Scientist: The starting design is a nanobody against replication factor A protein 3 from Sistotremastrum.

The target sequence is: MATTATPVFPTDTRVTGDMLADFVGERVRIVGKVSQIDTQTASLRLGDNELVDLKLSEGVVITDSIIEVVGILEARRVLRVDRLLNMGEDEGVIEISDKTTRLMHKPQFANMFGSMYGDHPARYARAVRAETDEARSQS

The nanobody sequence is: EVQLVESGGGLVQAGGSLRLSCAASGSISSIYTMGWYRQAPGKQRVVVASITSNGVTQYSNSVKGRFTISRDNAKNTVYLQMNSLKPEDTAVYYCWLLGGDAKKYWGQGTQVTVSS

The two are predicted to dock like this:
Amino acid sequence: MATTATPVFPTDTRVTGDMLADFVGERVRIVGKVSQIDTQTASLRLGDNELVDLKLSEGVVITDSIIEVVGILEARRVLRVDRLLNMGEDEGVIEISDKTTRLMHKPQFANMFGSMYGDHPARYARAVRAETDEARSQS
Amino acid sequence: EVQLVESGGGLVQAGGSLRLSCAASGSISSIYTMGWYRQAPGKQRVVVASITSNGVTQYSNSVKGRFTISRDNAKNTVYLQMNSLKPEDTAVYYCWLLGGDAKKYWGQGTQVTVSS
Repeated sequence: MATTATPVFPTDTRVTGDMLADFVGERVRIVGKVSQIDTQTASLRLGDNELVDLKLSEGVVITDSIIEVVGILEARRVLRVDRLLNMGEDEGVIEISDKTTRLMHKPQFANMFGSMYGDHPARYARAVRAETDEARSQS
Repeated sequence: EVQLVESGGGLVQAGGSLRLSCAASGSISSIYTMGWYRQAPGKQRVVVASITSNGVTQYSNSVKGRFTISRDNAKNTVYLQMNSLKPEDTAVYYCWLLGGDAKKYWGQGTQVTVSS
């Protein structure tokens, strides 16, 4: 019997802008608004207003203001894109995506969503610390 | 400051062909993607086809194999060759472009009517 799962190779991890520094070298998935485009590059503004430079592959076509991109994060602000989904013009999609992403990274869900959410102790420990620091600053 | 002018629409019998043209003019430093969408009476606009400045194309499933998009970058012009036309292709066809500044511009549209 062939395997029932398509080989997921490589996997990707949803991240928000404030998580990027922890995921350099990893395959990530981000959602944002396009602000500059040419045939080889684009600028993407994330929900926290951080800009990411996209290196576009030749098969990628941008038609919409809001996009989801997947690729290798080569530096904190540089992503080499291998997949792109055009997601329309509604910036509200970014807010929904960011909220979903933050939920997926919470420690109580770390074992539910894949290896990069729960299998890297340094990233998991930093996610827990960030939530603790935020709670203490609000009290 | 950017204007899109469509031409080439009209009335044609089913099975026939039309070629739409759309020329962009005005103060735009670069054009990344040009394309067409259409709106049938009482329906929402739908994407028909798009093409990037380096020739990468996309088509909706309803027109793939029958329509061909092309562009002339020197003239800032996009074309839509529509073959094997069907009555369900009847719509107003709108040209659009996406500039390097990520701004989108739309034309006023040209009517295509396909009679049975």

With each chain numbered sequentially, how does the nanobody sit?

Colleague: It covers the target's strand from Val34 to Ile37, the loop just after it, and another loop around Ile62. In the binder's CDR1, Tyr32 lies across both loops and Thr33 hydrogen-bonds to the target's Ile62 backbone. CDR2 rests on the target's Val61 and Thr39. CDR3 runs beside the strand, sets Leu98 against the target's Ile37, Ile62 and Thr63, and extends Lys104 to the target's Glu89. All structures and binding effects here come from computation rather than measurement.

Scientist: The first trial combines Thr33→Tyr, Asp101→Phe and Lys104→Leu. Does that weaken or strengthen predicted binding?

Colleague: It weakens it greatly, and no reliable pose emerges. Leucine cannot reproduce Lys104's salt bridge to the target's Glu89 or its hydrogen bond to the Thr63 backbone. The new aromatic rings may also crowd the interface, so the blame cannot be assigned. The starting design remains the incumbent, the best so far.

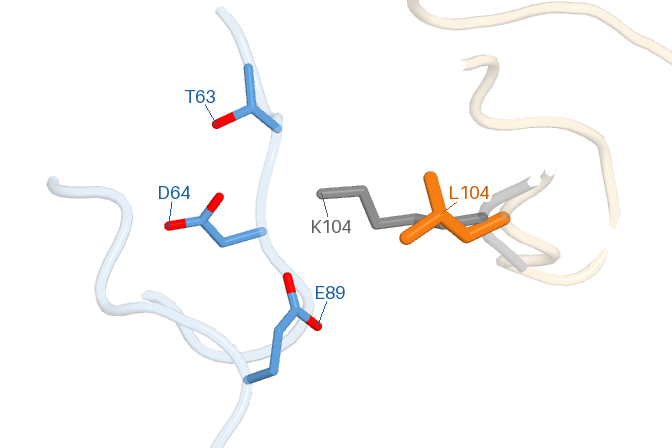
Lys104→Leu laid onto the earlier pose near the target's Thr63, Asp64 and Glu89, with the old side chain gray, the new one orange and target residues blue. Each close-up shows one of several predicted models, with close polar atoms joined by dashes; the text follows the consensus of the predictions, so the two can differ.

Scientist: Do Tyr32→Trp and Asp101→Thr do anything to binding in the model?

Colleague: Yes, they weaken it, and the pose becomes uncertain. The incumbent's Tyr32 fits against the target's Ile37, Asp38, Thr39 and Ile62, while its Asp101 only grazes Ser35 and Gln36. Tryptophan may be too bulky for the tyrosine's place, though neither substitution is tested alone.

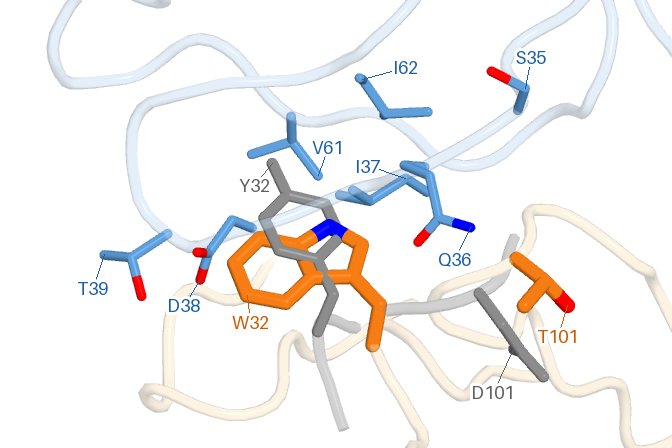
Tyr32→Trp and Asp101→Thr with the target's Ser35 to Thr39, Val61 and Ile62.

Scientist: If Gly99→His and Gly100→Ser were made, would predicted binding suffer?

Colleague: No, it would hold about steady, so the incumbent stays. Like the glycines they replace, His99 just brushes the target's Ile37 and Ser100 forms a backbone-to-backbone hydrogen bond with it. That bond needs no side chain, which probably explains why serine is tolerated.

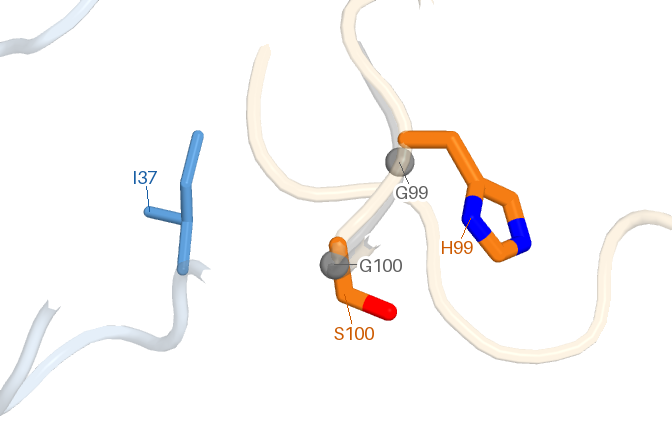
Gly99→His and Gly100→Ser beside the target's Ile37.

Scientist: Describe the change in predicted affinity from Gln58→Met, Gly99→Ala and Gly100→Ser.

Colleague: It rises, and this becomes the incumbent. The contacts hardly change: Met58 takes glutamine's place against the target's Val61, Ala99 skims Ile37, and Ser100 keeps the backbone bond. Methionine may suit a nonpolar valine better, and replacing glycines may stiffen CDR3. Ser100 also appears in the neutral trial, which points toward the other substitutions without separating them.

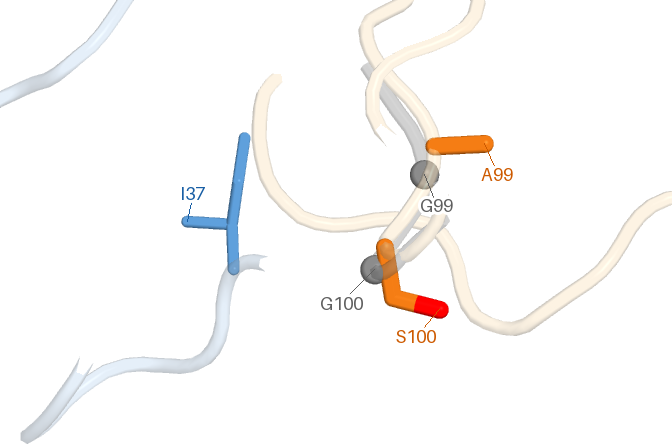
Gly99→Ala and Gly100→Ser next to the target's Ile37.

Scientist: Does pairing Thr52→Ser with Ala99→Gly weaken or strengthen modelled binding?

Colleague: It weakens it. The binder's Thr52 rests against the target's Val61, but serine, a methyl group smaller, scarcely reaches it. The binder's Val56 also leaves the target's Gly59. Position 99 stays marginal to the interface, so looser CDR2 packing is the visible loss, though the restored glycine may add flexibility too.

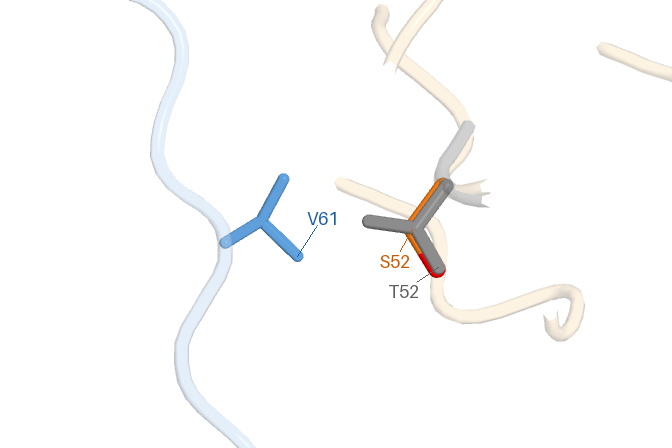
Thr52→Ser beside the target's Val61.

Scientist: Does Tyr32→His alone do anything to predicted binding?

Colleague: Yes, it weakens it. Histidine keeps contact with the target's Ile37 but loses Asp38, Thr39 and Ile62, and the binder's Asn54 slips off Thr39 as well. The smaller, more polar ring seems unable to span both target loops as tyrosine does.

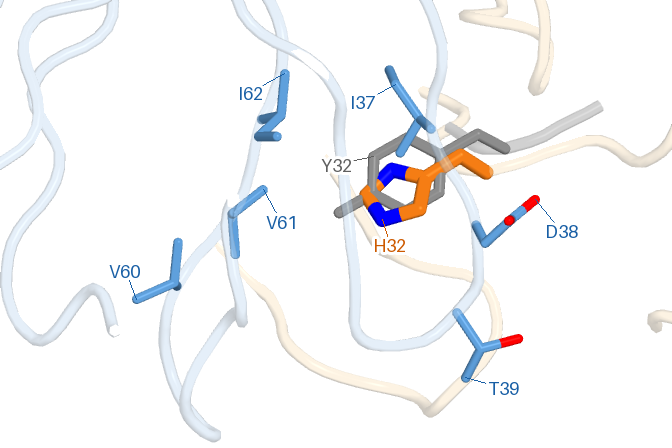
Tyr32→His with the target's Ile37 to Thr39 and Val60 to Ile62.

Scientist: With Tyr32→Val, Thr52→Leu and Lys104→Arg, would binding be expected to suffer?

Colleague: Yes, severely, and the model cannot place the nanobody with confidence. Valine lacks the reach of Tyr32, and leucine puts extra bulk where Thr52 meets the target's Val61. Arginine keeps the charge of Lys104, which in the incumbent pairs with the target's Asp64 and Glu89, but has a different shape. Any of them could contribute.

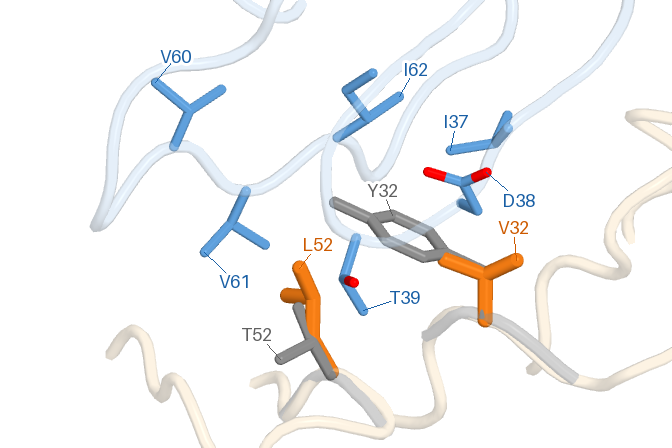
Tyr32→Val and Thr52→Leu laid onto the earlier pose, with the target's Ile37 to Thr39 and Val60 to Ile62.

Scientist: What happens to predicted affinity with Asn54→Tyr, Leu98→Ala and Ala102→Pro?

Colleague: It falls sharply, with no trustworthy pose. Alanine probably leaves a gap where Leu98 meets the target's Ile37, Ile62 and Thr63. Proline constrains the backbone where Ala102 lies against the target's Val34 and Ser35, and tyrosine is much larger than the asparagine touching the target's Thr39. Their effects cannot be untangled.

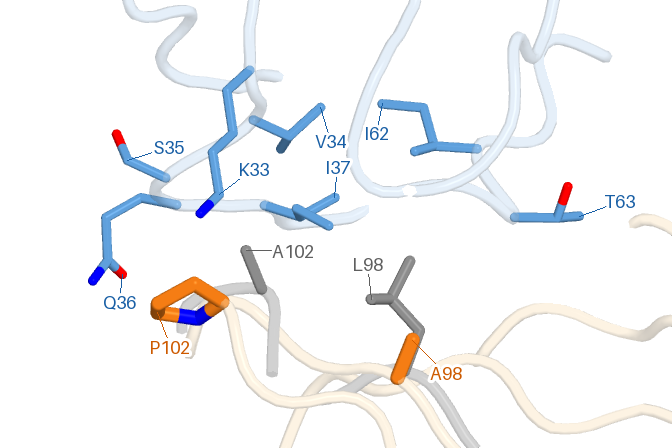
Leu98→Ala and Ala102→Pro laid onto the earlier pose, with the target's Lys33 to Ile37, Ile62 and Thr63.

Scientist: Do Thr52→Ser and Ala102→Ser weaken or strengthen computed binding?

Colleague: They weaken it. Ser102 keeps alanine's contacts with the target's Val34 and Ser35 and adds a hydrogen bond to the Val34 backbone, but Ser52 again loses most of its hold on Val61. Both trials containing Ser52 do worse, which suggests that threonine's methyl group matters. The new hydrogen bond does not rescue the pair.

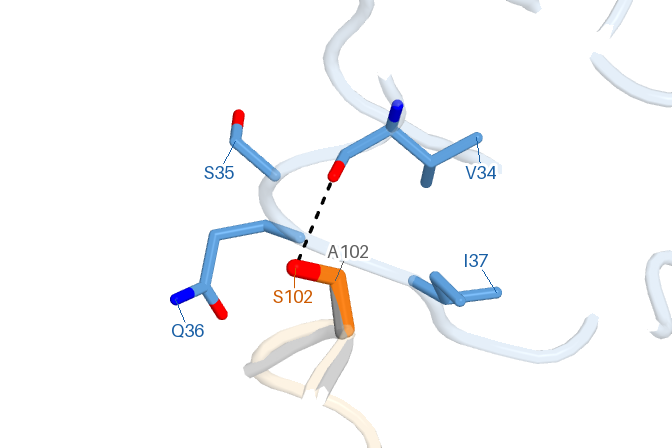
Ala102→Ser beside the target's Val34 to Ile37.

Scientist: Do Ser53→Met and Met58→Tyr have any effect on predicted binding?

Colleague: Yes, they weaken it greatly. Met53 settles against the target's Thr39, which serine only brushes, but the binder's Tyr32 loses that same residue. Tyr58 gives up methionine's contact with the target's Val61 and finds no stable partner. Met53 may simply be displacing a more useful contact, although it is not tested alone.

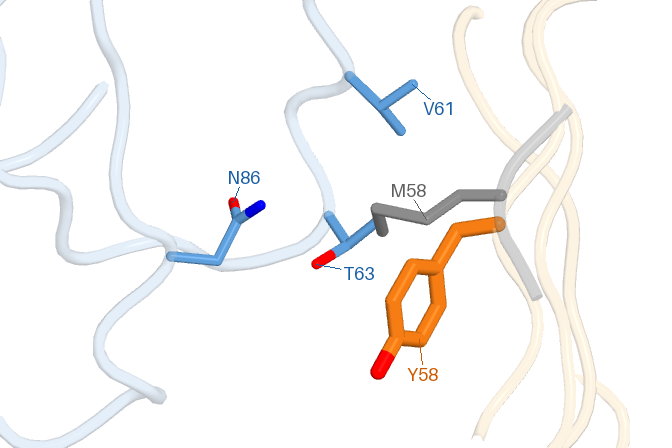
Met58→Tyr with the target's Val61, Thr63 and Asn86.

Scientist: If Ala102→Asn were made, would modelled binding suffer?

Colleague: Yes, badly, and this substitution alone leaves the pose unresolved. The binder's Ala102 sits close against the target's Val34 and Ser35. Since serine can still sit there, I infer that space is tight and the larger amide does not fit.

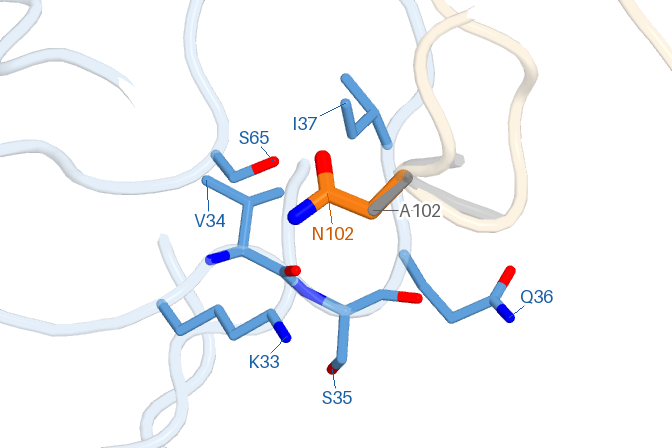
Ala102→Asn laid onto the earlier pose, with the target's Lys33 to Ile37 and Ser65.

Scientist: Describe how predicted affinity responds to Tyr32→Leu and Asn54→Asp.

Colleague: It falls steeply, and no dependable pose is found. Both binder positions touch the target's Thr39 in the incumbent. Leucine lacks tyrosine's broad ring and hydroxyl, while aspartate may bring negative charge near the target's Asp38. This trial cannot distinguish those explanations.

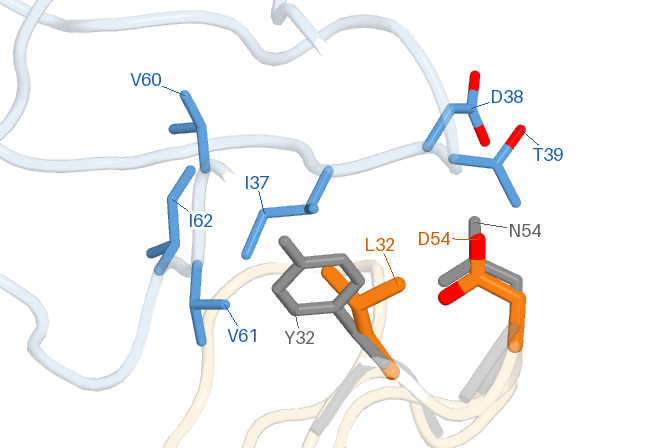
Tyr32→Leu and Asn54→Asp with the target's Ile37 to Thr39 and Val60 to Ile62.

Scientist: Do Thr33→Val and Ser50→Ile weaken or strengthen predicted binding?

Colleague: They strengthen it, and both carry into the new incumbent. Ile50 presses against the target's Val61, which serine hardly reaches. Val33 cannot make threonine's hydrogen bond to the target's Ile62 backbone, but the binder's Tyr32 now bonds there. The binder's Val56 leaves the target's Gly59 and Val61, and Lys104 still touches the target's Asp64 but loses that salt bridge. More nonpolar surface near Val61 may outweigh the losses, though the credit belongs to the pair.

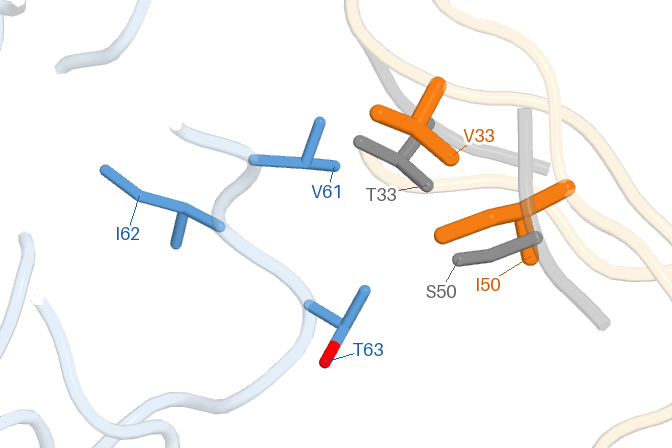
Thr33→Val and Ser50→Ile beside the target's Val61, Ile62 and Thr63.

Scientist: Do Tyr32→Asp, Leu98→Phe and Ser100→Pro do anything to computed binding?

Colleague: Yes, they weaken it drastically, leaving no credible pose. All of these positions meet the target's Ile37 in the incumbent. Aspartate swaps a ring for a charge near the target's Asp38, and phenylalanine may overfill leucine's space. Proline has no backbone NH and could disrupt the bond that Ser100 makes to Ile37. No single cause stands out.

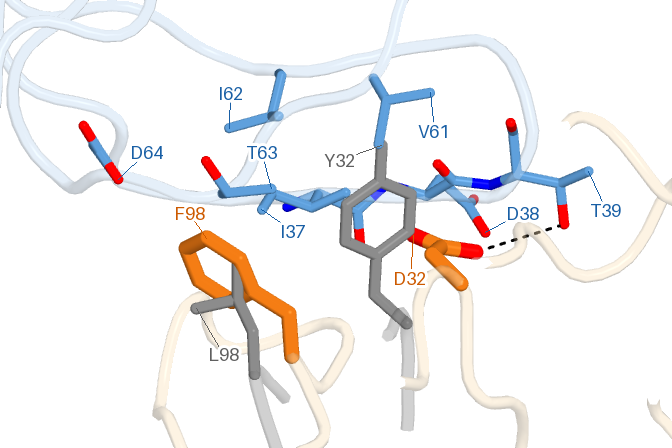
Tyr32→Asp and Leu98→Phe with the target's Ile37 to Thr39 and Val61 to Asp64.

Scientist: If Ile50→Leu were made, would predicted binding suffer?

Colleague: No, it would improve, and this becomes the incumbent. Leu50 leaves the target's Val61 and only grazes Thr63, and the binder's Met58 also loses Val61. The binder's Lys104 trades its hydrogen bond to the target's Thr63 backbone for one to Ser65. These contacts do not really explain the gain, though leucine's different branching may let the surfaces settle more comfortably.

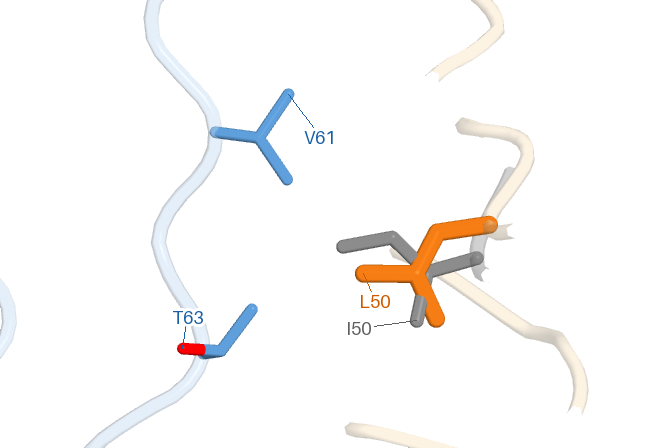
Ile50→Leu with the target's Val61 and Thr63.

Scientist: How does predicted affinity change with Asn54→Asp alone?

Colleague: It falls a long way. Asp54 still rests on the target's Thr39, yet the binder's Leu98 loses the target's Ile62 and Thr63. Asparagine and aspartate are nearly the same shape, so charge is the likely cause. Repulsion from the target's Asp38 might shift the nanobody, which would also fit the earlier trial containing Asp54.

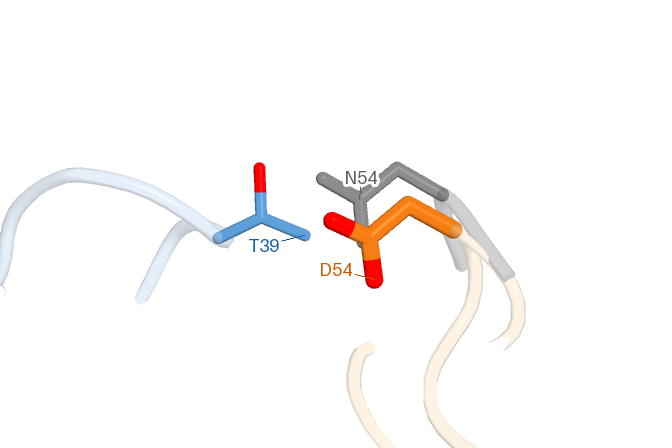
Asn54→Asp beside the target's Thr39.

Scientist: Do Leu98→Ile and Asp101→His weaken or strengthen modelled binding?

Colleague: They weaken it. Ile98 keeps the target's Thr63 but loses Ile37 and Ile62, while His101, like aspartate, only skims Ser35 and Gln36. The binder's Met58 regains the target's Val61 and Ala102 gains Val34 and Ile37, without making up the difference. Isoleucine's branching close to the backbone is the likelier problem, though it is not isolated.

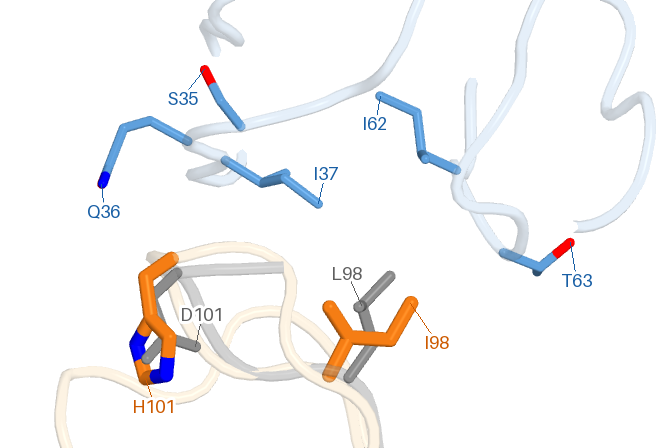
Leu98→Ile and Asp101→His with the target's Ser35 to Ile37, Ile62 and Thr63.

Scientist: Which design comes out best overall?

Colleague: The one carrying Thr33→Val, Ser50→Leu, Gln58→Met, Gly99→Ala and Gly100→Ser. It is predicted to bind far better than the start, with a confidently modelled interface.

Its sequence is: EVQLVESGGGLVQAGGSLRLSCAASGSISSIYVMGWYRQAPGKQRVVVALITSNGVTMYSNSVKGRFTISRDNAKNTVYLQMNSLKPEDTAVYYCWLLASDAKKYWGQGTQVTVSS

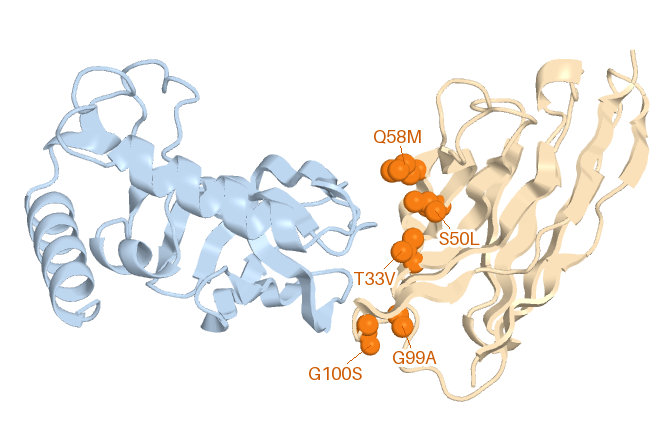
The whole final complex, with the target pale blue, the binder pale orange and the side chains that differ from the start as orange spheres.

Scientist: So what does this target want from a binder?

Colleague: The predictions favor close coverage of its Ile37 and Ile62, by the binder's Tyr32 bridging both loops and Leu98 reaching on to Thr63, where Trp96 also rests. They favor a threonine at binder position 52 against the target's Val61, and an uncharged asparagine at 54 against Thr39. Along the target's strand, the binder needs a backbone hydrogen bond from position 100 and a small side chain at 102. The binder's Lys104 supplies a positive partner for the target's Glu89. Nonpolar residues at binder positions 33, 50 and 58 accompany the gains, though only leucine over isoleucine at 50 is shown alone.

The clearest things to avoid in the binder are histidine at 32, aspartate at 54 and asparagine at 102. Every variant that replaces Tyr32, Thr52, Leu98 or Lys104 is predicted to bind worse, though mostly alongside other substitutions, so the predictions favor keeping them and adjusting the residues around them.